# A nanobody against an Actinosynnema carrier domain

The binder covered a mostly helical surface where hydrophobic side chains lay beside several arginines. This surface belonged to a carrier domain-containing protein from Actinosynnema sp. ALI-1.44, and the binder was a nanobody of 118 residues.

Target sequence: MGRRQDDSTIRQVIADVLGVESVSMSDNPFDLGLTSIQAIRICARIRHDLSLDPAPECLLGSATVAGFVATVRGRG

Starting nanobody: QVQLVETGGGLVQAGGSLRLSCATSGFISDDNLLGWYRQAPGKERELVASIFSGDRTYYADSVKGRFTISRDNAKNTISLEMNSLKPDDTAVYYCNIDNLRRGGTTNWGQGTQVTVSS

A model of the two together, with the target as the first chain:
């Protein structure tokens, strides 16, 4: 239950920072126009809102939103 | 409205070092995204380095290992230590502060010119 809520929250943070209504787990963040400063904003908000510790480099290097979400939800 | 003043630029030979400083009129906190950007003639401004969520850092690949961003909240300053400078680092350098929680807006300062000669 909490995992689905976290997934939804992470996707909404990504969407909000990118200025789109929603993102899907299969989306490639690069194709959505992700910039370095946006990746930092996303990671900072996820850390603040969910107490997780994502790395901006991870998001910038992710082929899909799903891959980033999986990495962020790893114990850590 | 936050005021930003960049200093420390200059002319340096390749392989040299410079330390940039940014004085801000606002308080710096862990809720701020702190960044150094640069703009070369005819190019868009690009993010070079950032501090966020307190002590987390990000560096553009082109400067990783050569540049170090730091902050001093008590003095309201942000610094960029630049080592092993290359001619491609030639640009006007700007600092910027954004407030993550309130969506803060910061005016750009005048910047400080860094020129690296070969």
């Amino acid at each position: 239950m909490g995992r689905r809520q976290d997934d939804s929250t992470i996707r909404q943070v990504i969407a909000d920072v990118l200025g789109v209504e929603s993102v899907s787990m299969s989306d490639n963040p690069f194709d959505l126009g992700l910039t370095s400063i946006q990746a930092i904003r996303i990671c900072a908000r996820i850390r603040h809102d969910l107490s997780l510790d994502p790395a901006p480099e991870c998001l910038l290097g992710s082929a899909t939103v799903a891959g980033f979400v999986a990495t962020v939800r790893g114990r850590g | 409205q936050v005021q930003l003043v960049e200093t420390g630029g200059g002319l340096v030979q390749a392989g040299g070092s410079l330390r940039l400083s940014c004085a801000t009129s606002g308080f710096i906190s862990d809720d701020n995204l702190l960044g150094w950007y640069r703009q070369a003639p005819g190019k868009e401004r690009e993010l070079v380095a950032s501090i966020f969520s307190g002590d987390r850092t990000y560096y553009a690949d082109s400067v990783k290992g050569r540049f170090t961003i730091s902050r001093d909240n008590a003095k309201n300053t942000i610094s960029l230590e630049m080592n092993s400078l290359k001619p491609d680092d030639t640009a006007v350098y700007y600092c910027n502060i954004d407030n993550l929680r309130r969506g803060g807006t910061t005016n750009w300062g005048q910047g400080t010119q860094v020129t690296v000669s070969s």

Numbering is sequential along each chain and follows no antibody scheme. Nothing was measured in a laboratory: every structure and every effect on binding was computed.

In the starting model, the binder's CDR2 loop lay across a largely hydrophobic patch. Its F52 rested on target I40, A44 and P56, while its Y58 touched S36, I40, E57 and L60 and hydrogen-bonded to S36. Nearby, binder L33 in CDR1 and D98 in CDR3 both met target R41.

## T to K at position 57 and Y to I at position 58

The predicted interaction suffered with K57 and I58. Binder T57 had made no lasting contact, whereas Y58 had spread its ring over the patch. Isoleucine is hydrophobic but shorter and branched, so it may have covered that surface poorly. The variant could not be placed reliably, and neither mutation could be blamed alone.

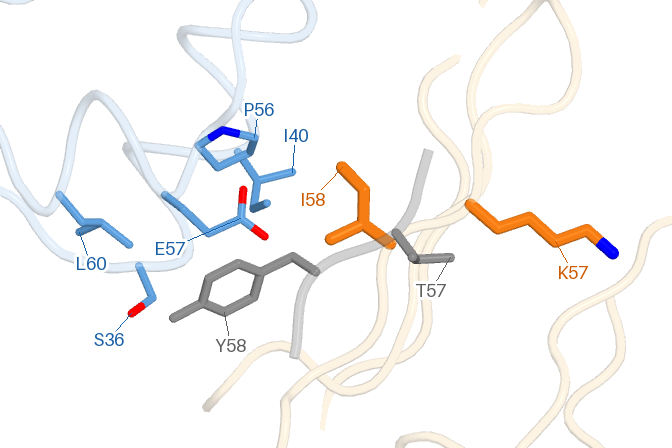
Y to I at 58 and T to K at 57 near target S36, I40 and L60, with old side chains gray, new ones orange and target residues blue. Each close-up shows one of several predicted models, with close polar atoms joined by dashes; only those that persist from model to model count as bonds in the text.

## R to T at position 56 and Y to K at position 58

For T56 with K58, the predicted verdict was a large loss. Binder R56, in CDR2, had formed a salt bridge with target D53 and a hydrogen bond to the P54 backbone. Threonine cannot form that bridge, and lysine brought charge toward I40 and L60. Either could have hurt, but no dependable pose emerged.

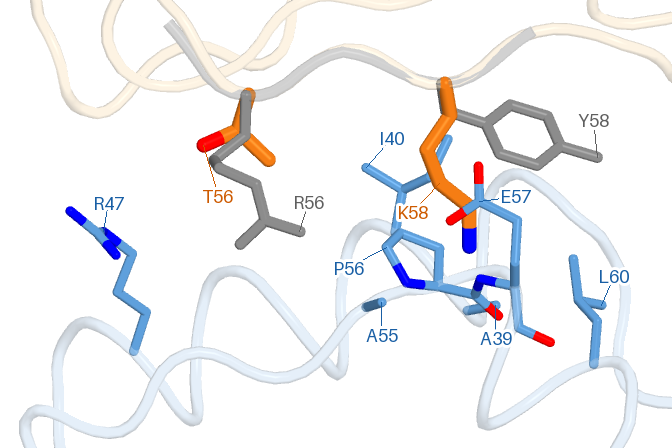
Y to K at 58 and R to T at 56, overlaid on the earlier pose near target I40, R47 and L60.

## S to R at position 53 and Y to F at position 58

The binder with R53 and F58 was expected to bind far less avidly than the best design so far. Its S53, in CDR2, had rested against target R47, so an arginine there risked crowding and repulsion. Phenylalanine removed only the hydroxyl of Y58. With the pose uncertain, their effects could not be separated.

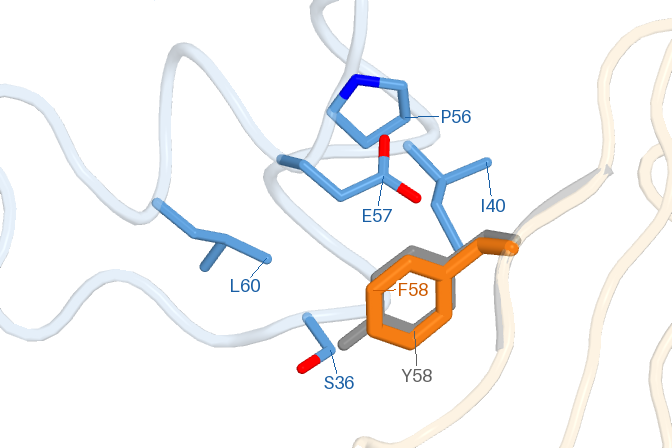
Y to F at 58, overlaid on the earlier pose near target S36, I40 and L60.

## R to G at position 101

In the model, G101 appeared to compromise binding. Neither arginine nor glycine at this CDR3 position held a persistent contact with the target, so the contacts did not explain the loss.

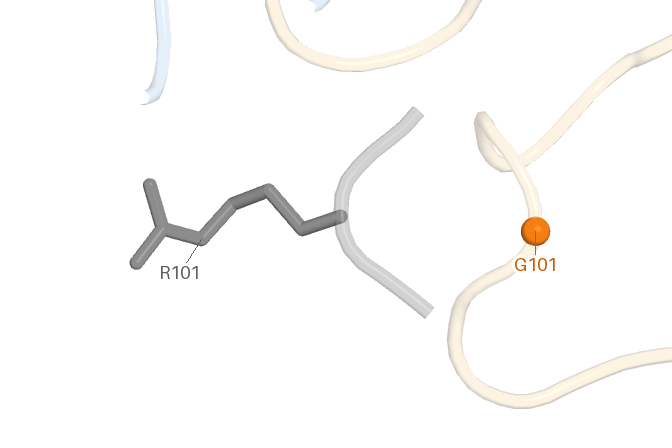
R to G at 101, with the old binder overlaid on the new pose and no target residue close enough to draw.

## Y to D at position 58 and D to N at position 98

The predicted interaction suffered greatly with D58 and N98, and no reliable pose was found. Aspartate replaced the binder's ring with a short acid, plausibly a poor match for target I40, L60 and the acidic E57. Asparagine kept the shape of binder D98 but lacked the charge for its salt bridge with target R41.

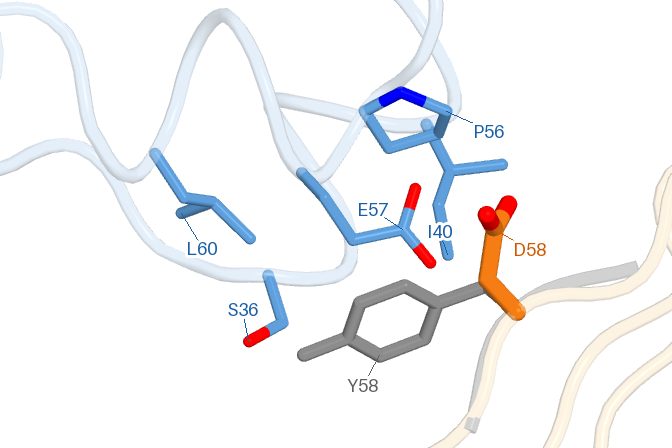
Y to D at 58, overlaid on the earlier pose near target I40, E57 and L60.

## F to R at position 52 and D to S at position 98

The computed verdict on R52 with S98 was a large loss. Arginine put a charge where binder F52 had covered nonpolar target side chains, and serine gave up the bridge to target R41. Both were plausible causes, though the model settled on no trustworthy pose.

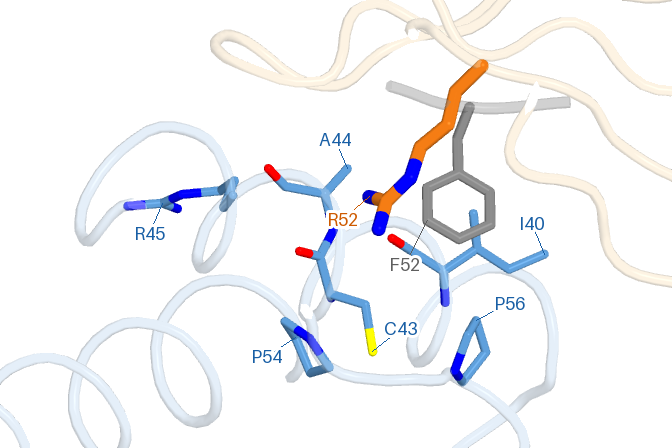
F to R at 52, overlaid on the earlier pose near target I40, A44 and P56.

## L to R at position 33 and Y to W at position 58

With R33 and W58, the binder was predicted to bind far less avidly, and its placement was uncertain. Binder L33 had leaned on target R41, which an arginine might repel. Tryptophan kept position 58 aromatic but may have been too bulky.

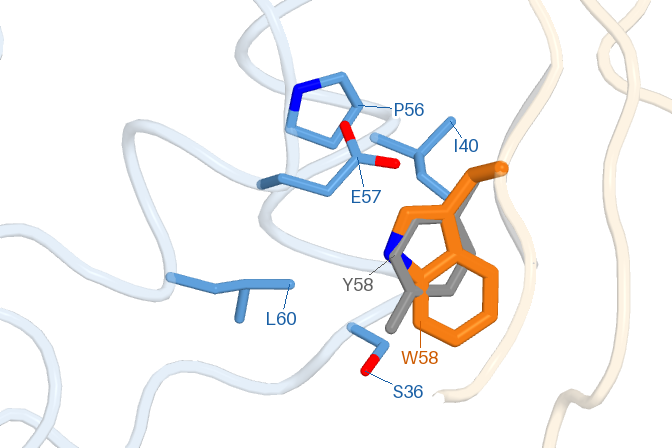
Y to W at 58, overlaid on the earlier pose near target S36, I40 and L60.

## F to R at position 52 and D to L at position 98

In the calculation, R52 with L98 appeared to compromise binding severely, again without a credible pose. Leucine, like serine, could not pair with the charge of target R41. Since both designs also replaced binder F52 with arginine, neither revealed how much the salt bridge alone was worth.

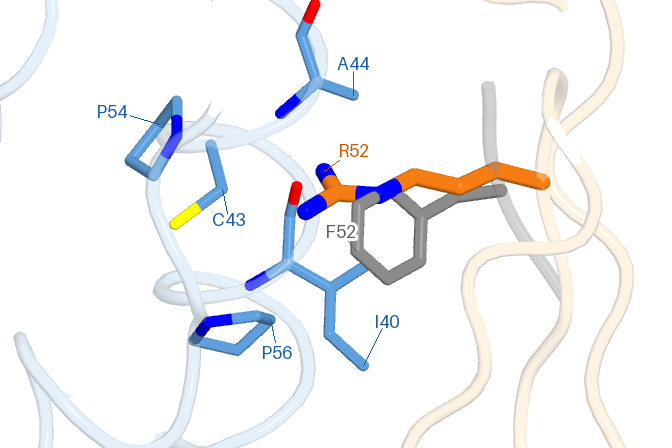
F to R at 52, overlaid on the earlier pose near target I40, C43 and P56.

## R to W at position 56 and Y to F at position 58

The predicted interaction was essentially unaffected by W56 with F58, although the pose shifted. Binder W56 traded the bridge to target D53 for packing against C43, A44 and R47, and removed a positive charge from beside R47. Binder F58 touched only target I40 and P56, which F52 had let go, while binder D31 gained a hydrogen bond to target H48.

Gains and losses seemingly balanced. The starting nanobody remained the best design so far.

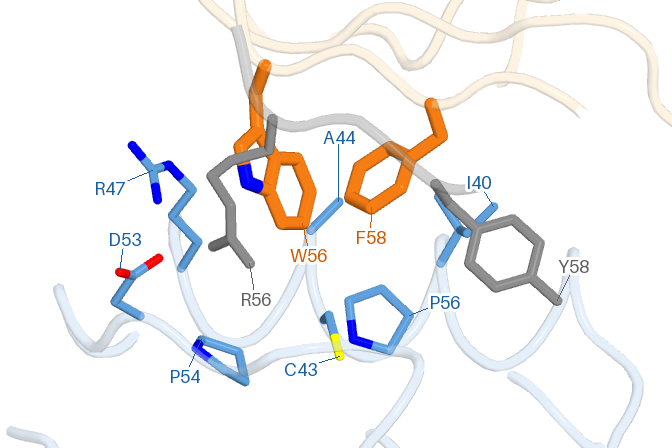
R to W at 56 and Y to F at 58 near target I40, C43, R47 and P56.

## F to E at position 52

For E52, the predicted verdict was a loss, with no dependable pose. This single mutation isolated the binder's ring over target I40, A44 and P56. Those residues offer no partner for a charge, so the likely lesson, consistent with the arginine variants, was that this site favored a hydrophobic side chain.

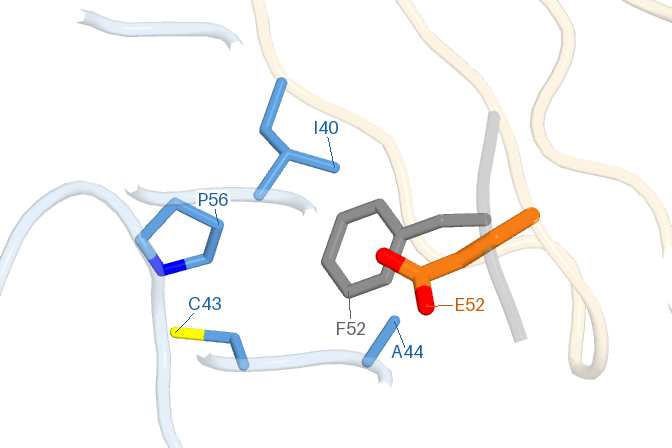
F to E at 52, overlaid on the earlier pose near target I40, A44 and P56.

## T to N at position 106

The binder with N106 was expected to bind more avidly than the best design so far. Neither residue at this CDR3 position made lasting contact, but binder R101 now formed a salt bridge with target D49. It also hydrogen-bonded to H48, despite lying near the positive R45. The mutation may have acted indirectly, through the loop's shape. N106 was carried forward.

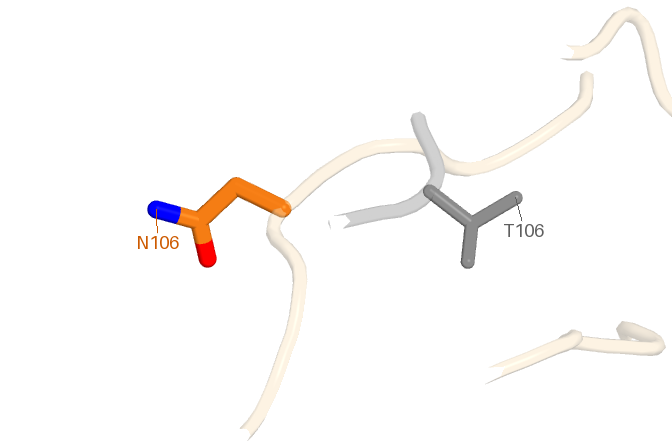
T to N at 106, with the old binder overlaid on the new pose and no target residue close enough to draw.

## R to G at position 101, with N106 in place

In the model, G101 appeared to compromise binding here too. Glycine only grazed target R41 and gave up the bonds to H48 and D49, while binder D55 lost a salt bridge with target R47. These losses may have contributed, but the same mutation had also hurt before R101 had any steady partner.

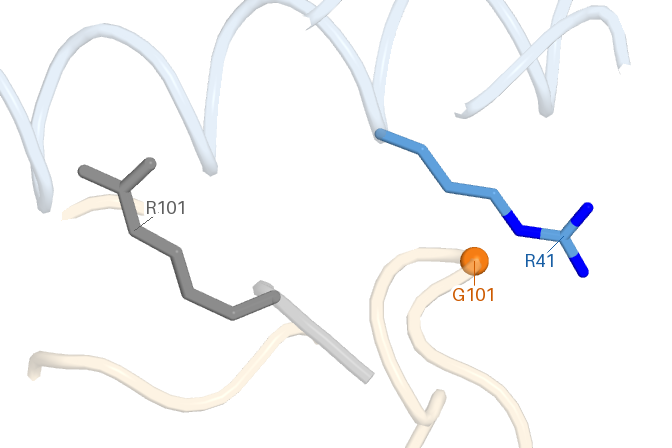
R to G at 101 near target R41, with the old binder overlaid on the new pose.

## Y to G at position 58 and D to S at position 98

The predicted interaction suffered greatly with G58 and S98. In the best design so far, binder Y58 had covered target S36, I40, P56, E57 and L60, though without its earlier hydrogen bond. Glycine left nothing to cover them, and serine removed the charge facing target R41. The resulting pose was too uncertain to apportion the damage.

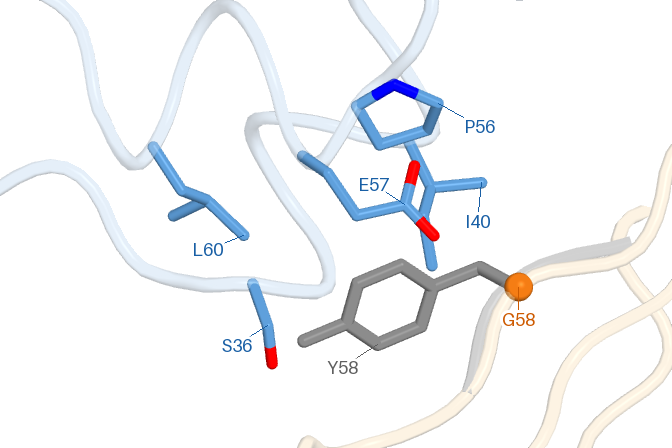
Y to G at 58, overlaid on the earlier pose near target I40, P56 and L60.

## L to I at position 33 and Y to F at position 58

The computed verdict on I33 with F58 was a large gain. Where binder L33 had touched only target R41, I33 also reached I40 and A44. Binder F58 kept all of the tyrosine's packing partners and shed a hydroxyl that no longer bonded to S36.

A closer hydrophobic fit may have outweighed the contacts lost with target I37 and R47, although neither mutation was tested alone. Both were carried forward alongside N106.

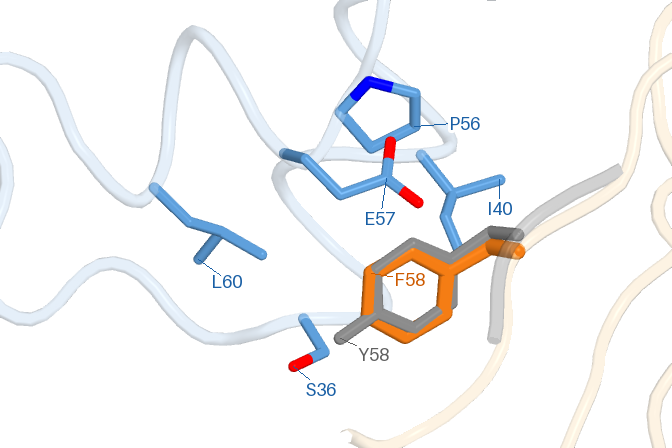
Y to F at 58 near target S36, I40, P56, E57 and L60.

## I to M at position 33 and F to R at position 52

With M33 and R52, the binder was predicted to bind far less avidly than the best design so far. Binder I33 and F52 had both rested on target I40 and A44. A flexible chain and a charged one probably suited that shared surface poorly, but there was no reliable pose to confirm it.

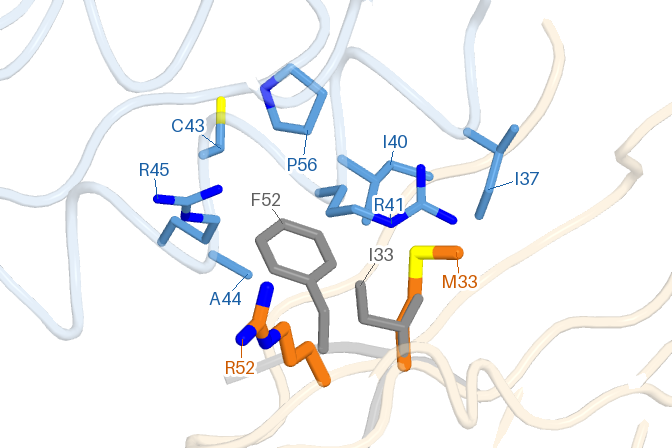
I to M at 33 and F to R at 52, overlaid on the earlier pose near target I40, R41 and A44.

## F to L at position 58 and G to S at position 104

In the calculation, L58 with S104 appeared to compromise binding severely. Binder L58 still touched target I40, P56 and E57 but no longer reached S36 or L60, and binder F52 left A44. In CDR3, S104 made a hydrogen bond to target R41, which glycine had only brushed. Reduced coverage of the patch was a plausible cause, though serine could have contributed.

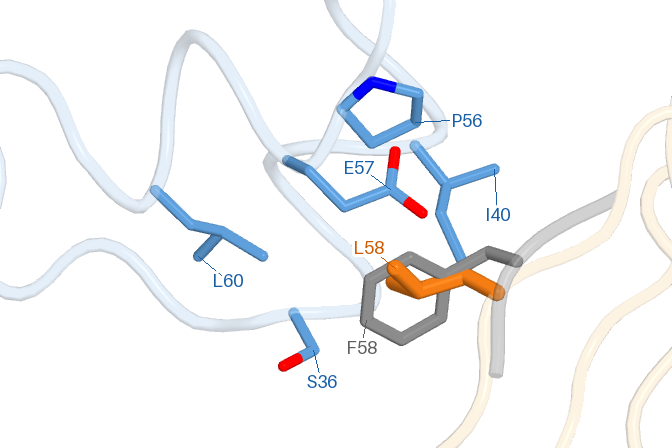
F to L at 58 near target S36, I40, P56, E57 and L60.

## I to M at position 33 and R to G at position 101

The predicted interaction suffered greatly with M33 and G101. Binder M33 kept target I40 but exchanged R41 and A44 for I37, so the unbranched chain seemingly settled in a different spot. Glycine again gave up the bonds to target H48 and D49, and binder F52 lost A44.

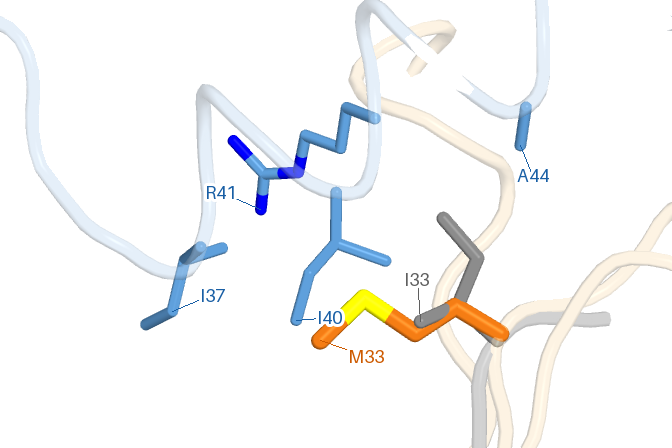
I to M at 33 near target I37, I40, R41 and A44.

## R to G at position 101, with I33, F58 and N106 in place

For G101 alone, the predicted verdict was neutral, and it was not carried forward. The bonds to target H48 and D49 vanished and binder F52 left A44, yet these losses now seemed to matter little. The contacts did not explain this tolerance. The result did point to M33 as the likely cause of the preceding design's large loss.

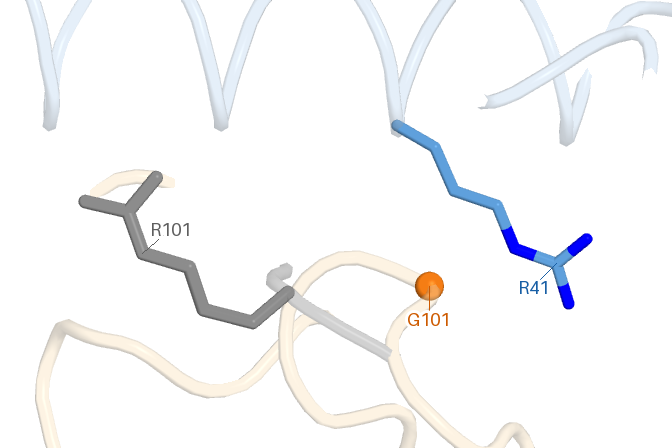
R to G at 101 near target R41, with the old binder overlaid on the new pose.

## The best design overall

The best design combined L to I at position 33, Y to F at position 58 and T to N at position 106. It was predicted to bind far better than the starting nanobody, and its interface was modelled with confidence.

Final sequence: QVQLVETGGGLVQAGGSLRLSCATSGFISDDNILGWYRQAPGKERELVASIFSGDRTFYADSVKGRFTISRDNAKNTISLEMNSLKPDDTAVYYCNIDNLRRGGTNNWGQGTQVTVSS

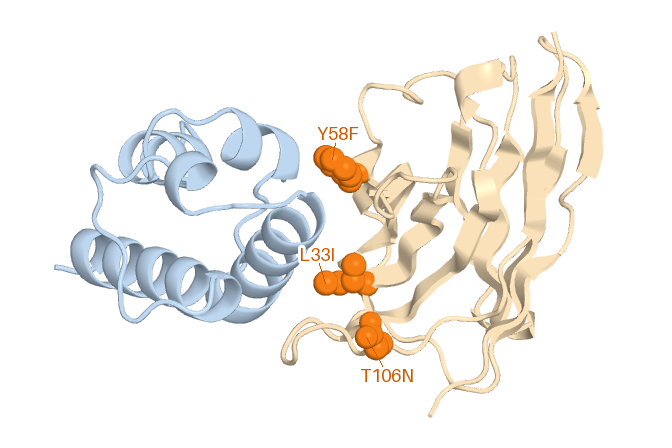
The final complex, with the target pale blue, the binder pale orange and the side chains that differ from the start as orange spheres.

## What this target wants from a binder

The predictions favored hydrophobic packing around target I40. Binder position 52 suited phenylalanine over I40, A44 and P56, and position 58 suited a flat aromatic ring reaching from S36 to L60, with no need for a hydroxyl. Isoleucine at position 33, against I40, R41 and A44, accompanied the large gain.

Around this core, the favored design paired binder D98 with target R41, R56 with D53, and R101 with D49. Every variant lacking D98 fared far worse, though each carried another mutation. R56 and R101 could each be replaced in one setting without predicted cost. Asparagine at position 106 helped without any steady contact of its own.

The predictions argued against charge at position 52 and methionine at position 33. Less directly, they discouraged small, aliphatic, charged or oversized residues at position 58, and new arginines facing target R41 or R47.